Minibinder variants against the edge of the LSm3 sheet

The binder covered the edge of a β-sheet, the sheet face beside it and a nearby patch of charged side chains on U6 snRNA-associated Sm-like protein LSm3 from Pleosporineae. Every structure and outcome here reflects a computed view of that interface, and none comes from a laboratory measurement.

Target sequence: MDEKEETNEPLDLVRLCIDEIVIVKLRGDRELKGRLHAYDSHCNLVLGDVEETIFVADEEEEDLEPRVRTVKKQSEMLFVRGDSVVLIAPAEGASQ

Starting minibinder, 64 residues: PISKEIRVISFFPVRDRGILRRFPVVFVVKYPATSSGAENIRLIFRLVDERVEEIYQEIIRALQ

Predicted structure:
Amino acid sequence: MDEKEETNEPLDLVRLCIDEIVIVKLRGDRELKGRLHAYDSHCNLVLGDVEETIFVADEEEEDLEPRVRTVKKQSEMLFVRGDSVVLIAPAEGASQ
Amino acid sequence: PISKEIRVISFFPVRDRGILRRFPVVFVVKYPATSSGAENIRLIFRLVDERVEEIYQEIIRALQ
């Protein structure tokens, strides 16, 4: 909490999340949950013990209940370029 | 040193016929891991940055 909030607000919050579990929403209907190891000023991230959730439109029969299916992938380490990042939020210890 | 891999999710903005398109690209970068986590992280950032530039040039050329 010892950083100014009027400048680069997302990065100020990301700094507080180092070594914490975060949720990262990506472009393309992907969501990540993992421990934040590192970041930079462009929101490039290195995450550890990552669970990647990919939301896939399920082509169930009948359009009255199109279902969104999820595919989960695990990675011990994952690099995410900042161009893919939509939202970073702490998964625990602080509200969204 | 042990060679390890890290998956990379990157997004490449390119112009196609006047429309800005964004391409999520997933690739792998290998790095010589050491016992120093901080050193590994710095190396990962550098190697990923180099690889992204290469991929970006390939995409630009393919869209010409």

The binder's first strand paired with the target's sheet, R7 and I9 making backbone hydrogen bonds to target F79 and I9 another to R81. Its helix laid I44, F45 and V48 against target F79, while its second strand brought R22 up to target R27. Each candidate was compared with the parent, meaning the best design up to that point. All mutations were in the binder.

Under R7Q+F11V, predicted binding was far worse. In the parent's first strand, R7 formed a salt bridge with target E52, hydrogen-bonded to S75 and lay against L78, while F11 rested on target R27 and S84. Glutamine removed a charge and valine much of the bulk, so either could have mattered. The candidate could not be placed reliably on the target, leaving its contacts unknown.

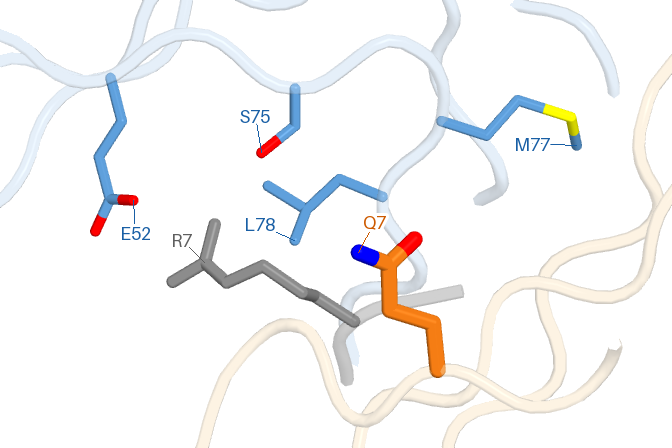
R7Q overlaid on the parent's pose, with the old side chain in gray, the new one in orange and target E52, S75, M77 and L78 in blue. Each close-up shows one of several predicted models, with close polar atoms joined by dashes; the text goes by what most predictions agree on, which may be fewer bonds.

Set against the parent, the R7M+I9S candidate was predicted to bind far more weakly. Methionine could not keep the salt bridge to target E52, and serine offered little to replace the hydrophobic contact of I9 with target L26 and L78. No dependable binding arrangement emerged, and the effects of the two strand mutations could not be separated.

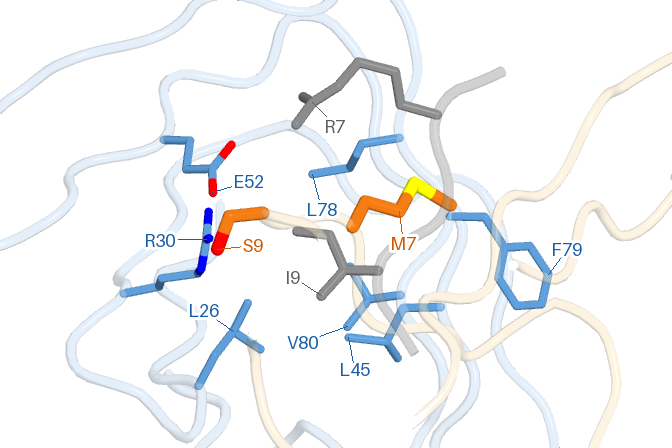
R7M+I9S overlaid on the parent's pose, near target L26, R30, E52, L78 and F79.

For I9E+I44V, computed affinity showed a steep decline from the parent. The first mutation put a carboxylate where isoleucine had met target L26 and L78, and the second shortened a helix side chain that had touched target F79. Burying a charge among leucines seemed the likelier problem, but the candidate's placement was too uncertain to confirm it.

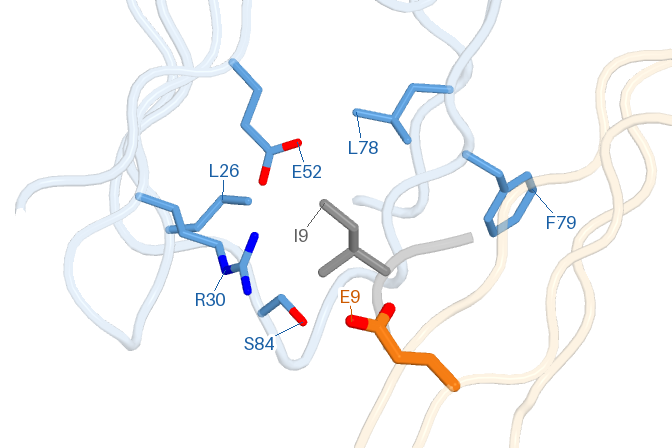
I9E overlaid on the parent's pose, with target L26, R30, L78 and F79 around it.

Introducing R22D raised predicted binding. On the second strand, R22 had pressed against target R27, one positive charge beside another. Aspartate turned that pairing into a salt bridge, which probably outweighed the loss of a backbone hydrogen bond between binder F11 and target S84. This candidate became the parent.

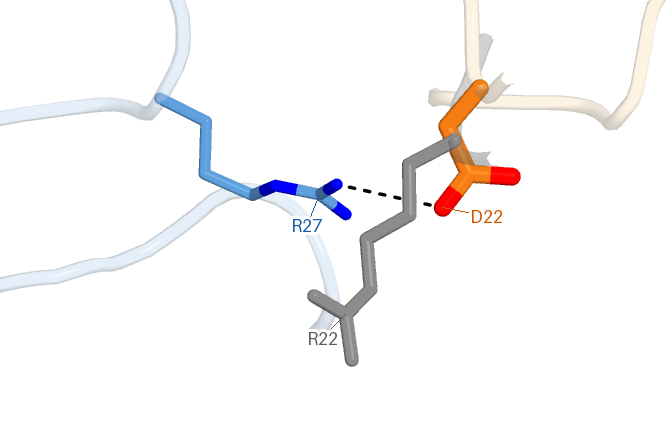
R22D beside target R27.

Given F11N+V26E, the binder was expected to bind far better. F11 had leaned on target R27 and S84, whereas asparagine sat against D83 and S84 and restored the backbone hydrogen bond to S84. On the second strand, V26 had made no lasting contact, but glutamate reached target R30 and formed a salt bridge, despite lying near the like charge of target E52. Both mutations plausibly suited this polar surface, though neither was tested alone here. Both were carried forward.

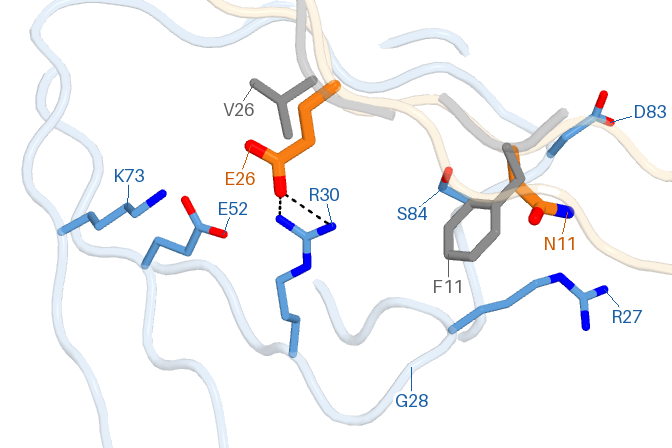
F11N+V26E among target R27, R30, E52, D83 and S84.

The thing to know about E26S+Y31E was that it greatly weakened the modelled interaction. Serine gave up the charge that had paired with target R30. Further along the second strand, glutamate replaced a tyrosine that had grazed target M77, a nonpolar neighbour unlikely to welcome a charge. With no trustworthy structure for the complex, the loss could not be assigned to either mutation.

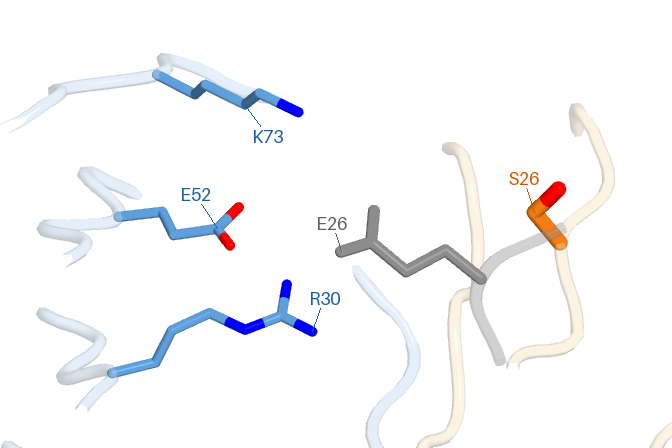
E26S overlaid on the parent's pose, near target R30, E52 and K73.

With S10A+V52A, predicted binding was much worse. S10 on the first strand and V52 on the helix had both touched target R81. Trimming both may have left that arginine poorly supported, or the serine hydroxyl may have mattered in itself. The candidate found no convincing position on the target, so both readings remained open.

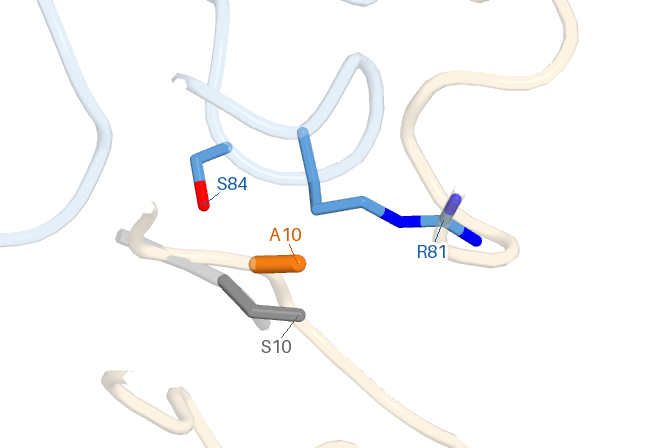
S10A overlaid on the parent's pose, beside target R81 and S84.

Compared with the parent, the I41W candidate bound far more weakly in the prediction. I41, on the helix, had rested on target V46. Tryptophan kept that contact and spread onto target H37, A38 and M77, so the contacts alone did not explain the decline. The large, rigid ring may have kept the helix from seating well.

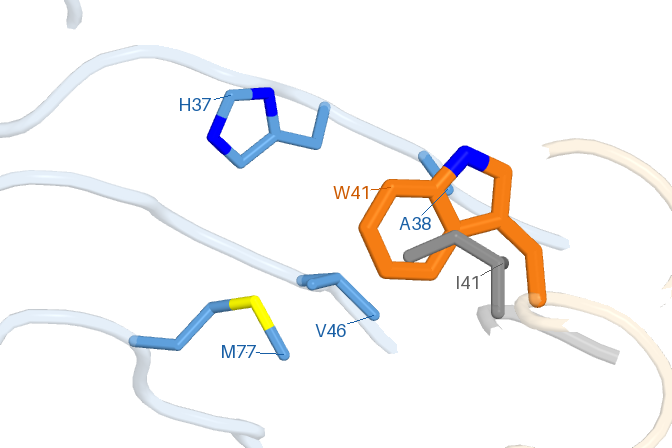
I41W against target H37, A38, V46 and M77.

The computed affinity of D22R+V52A was an improvement over the parent. By this stage D22 no longer held a steady contact with the target. The restored arginine lay against target R27 despite their like charges and hydrogen-bonded to the backbone of target D83. A52 still touched target R81, which now also met binder V8 and V48 but lost its salt bridge to binder D49. Binder N11 exchanged its packing against target D83 for a backbone hydrogen bond.

The smaller residue at 52 may have let target R81 settle closer, although the gain could not be divided between the mutations. Both were carried forward. The result also cast suspicion on S10A in the earlier S10A+V52A pair, albeit with a different residue at 22.

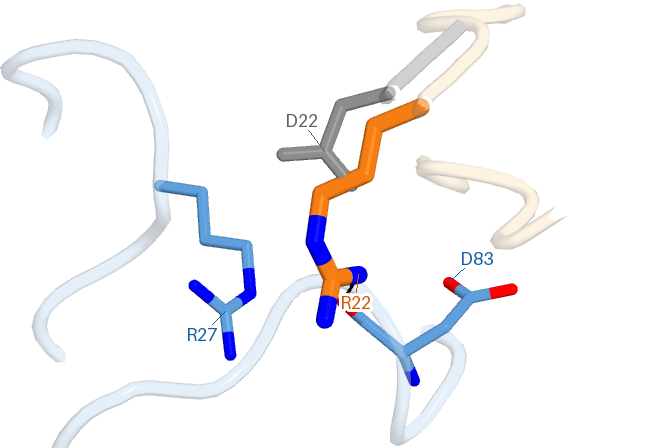
D22R beside target R27 and D83.

Introducing A52I lowered predicted binding. Isoleucine touched target R81 as alanine had, but binder V8 and V48 lost their contacts with that arginine, and binder I9 lost its contact with target R30. The salt bridge from binder D49 to R81 returned and binder S10 gained a hydrogen bond to target D83, apparently without making up the difference. Close packing around R81 seemed to be worth more than these polar bonds.

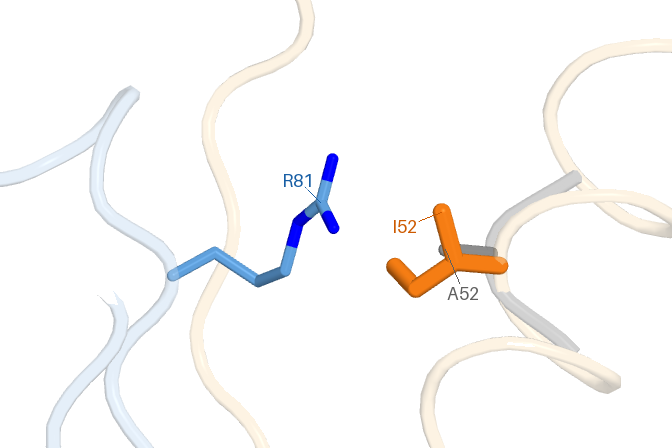
A52I next to target R81.

When given N11F+R22Y, the binder was expected to bind less well. Phenylalanine kept the contacts of N11 with target R27 and S84, along with the backbone hydrogen bonds to D83 and S84. Tyrosine stayed against target R27 and removed the charge repulsion, but lost the hydrogen bond from R22 to the D83 backbone. Binder I9 also parted from target R30. Those losses may have explained the decline, though a cost from the ring at 11 was also possible.

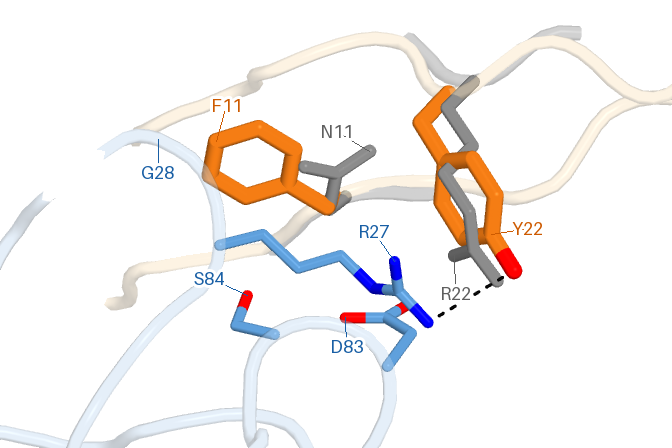
N11F+R22Y with target R27, G28, D83 and S84.

The main point about E26N was that it left the modelled interaction about the same. The salt bridge to target R30 dwindled to a glancing touch, while binder F27 gained a contact with target R81. The bridge thus appeared dispensable in this parent, perhaps because exposed charge pairs contribute little in water or because the new contact compensated. The parent kept E26.

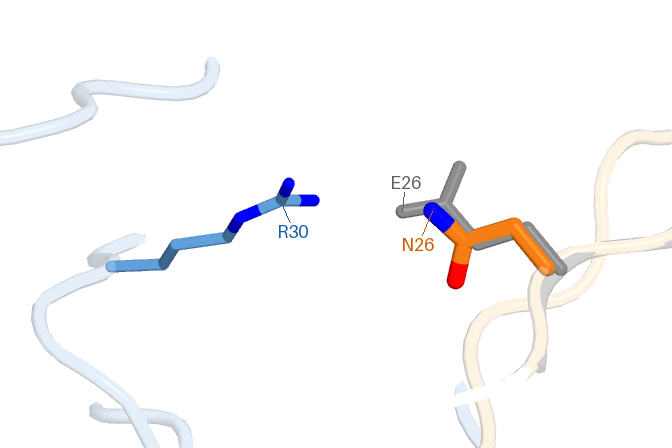
E26N beside target R30.

Under N11L+F12Y, computed binding was far worse. Leucine preserved the packing and backbone hydrogen bonds of N11. Next along the strand, F12 had only brushed target R81 and D83, and tyrosine brushed D83 alone. Elsewhere, binder R22 lost its hydrogen bond to the target D83 backbone and binder V48 lost contact with target R81. These modest changes did not fully account for so large a drop.

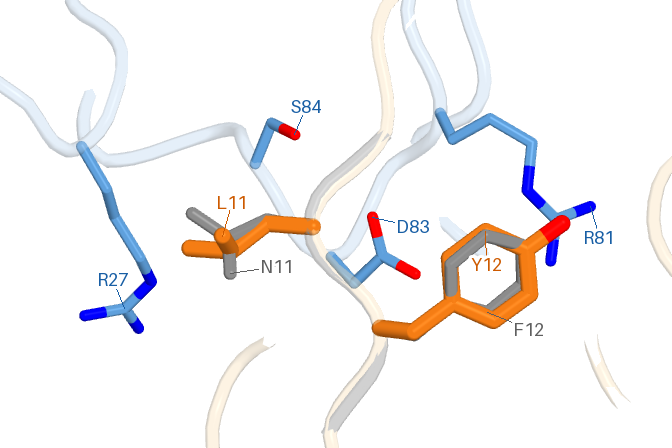
N11L+F12Y near target R27, R81, D83 and S84.

Relative to the parent, the R7P candidate was predicted to bind much more weakly. Proline lacks the amide hydrogen used in strand pairing and fits β-strands poorly, so it probably disturbed the pairing with target F79. Nor could it reproduce the bonds from R7 to target E52 and S75. The prediction yielded no reliable complex.

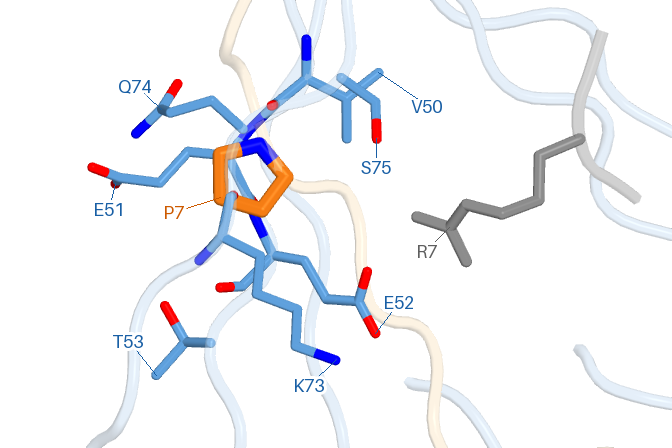
R7P overlaid on the parent's pose, near target E52, K73 and S75.

For E26I+N40D, predicted affinity fell far below that of the parent. Isoleucine replaced the salt bridge partner of target R30 with a nonpolar group, while N40, on the helix, had made no regular contact with the target. Since E26N had been tolerated, losing the bridge seemed an insufficient explanation. Position 26 may have needed polarity, or aspartate may have unsettled the helix, but the candidate's placement was too doubtful to tell.

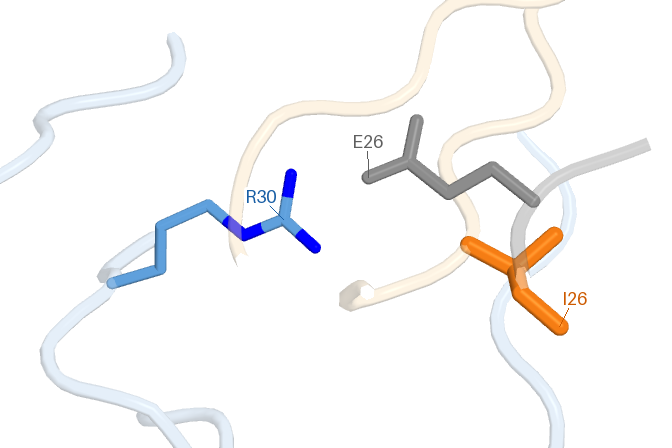
E26I overlaid on the parent's pose, beside target R30.

Introducing R7L+F27R sharply lowered predicted binding. Leucine kept the contact with target L78 and the backbone hydrogen bond to F79, but lost the bonds to E52 and S75. On the second strand, F27 had lightly touched target R81, whereas the arginine replacing it found no stable partner, and the binder shifted on the target. The lost polar bonds and the added positive charge near R81 could both have contributed.

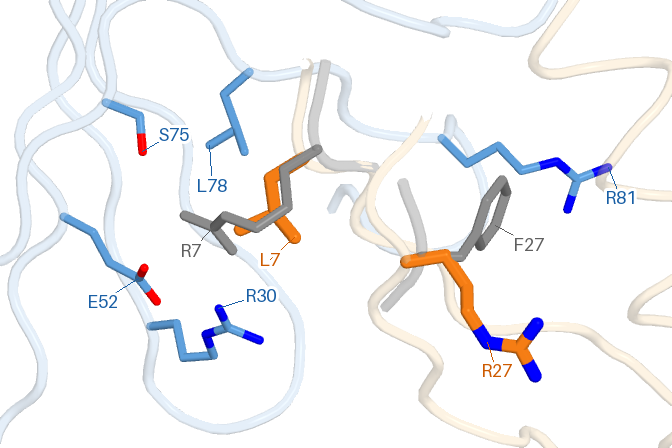
R7L+F27R with target R30, E52, S75, L78 and R81.

The best design overall was the D22R+V52A candidate, which differed from the start by F11N+V26E+V52A, position 22 having returned to arginine. It was predicted to bind far better than the starting design, and its interface was modelled with confidence.

Final sequence: PISKEIRVISNFPVRDRGILRRFPVEFVVKYPATSSGAENIRLIFRLVDERAEEIYQEIIRALQ

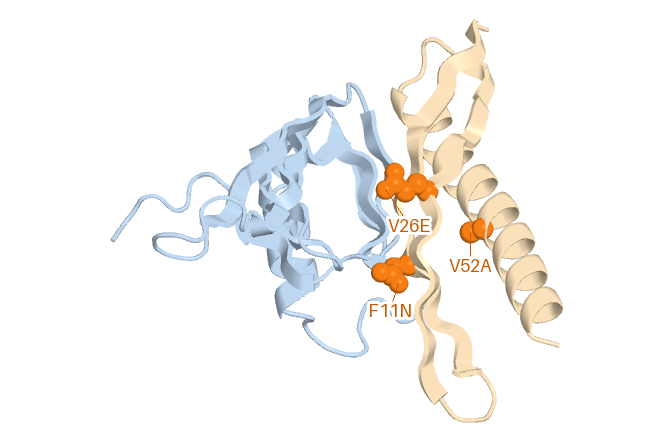
The whole final complex, with the target in pale blue, the binder in pale orange and the side chains of F11N+V26E+V52A as orange spheres.

The predictions favored a binder whose first strand paired with target F79 and R81, with arginine at 7 reaching target E52 and S75 and a hydrophobic side chain at 9 against target L26 and L78. Every candidate that altered either position fared far worse, although only R7P did so alone. On the helix, I44, F45 and V48 covered target F79, and F45 also spanned the neighbouring sheet, but F45 and V48 were never varied. Isoleucine was preferred to tryptophan at 41, and alanine to isoleucine at 52, beside target R81.

Along the polar part of the site, the predictions favored serine at 10 and asparagine at 11, both on the evidence of paired mutations, and glutamate or asparagine at 26, facing target R30. Position 22 appeared to depend on its surroundings: aspartate helped in the starting design, while the best design had arginine bonded to the target D83 backbone. The changes to avoid were proline in the pairing strand and added bulk at 41 or 52, and probably also loss of the charge at 7, polar residues at 9 and hydrophobic residues at 11.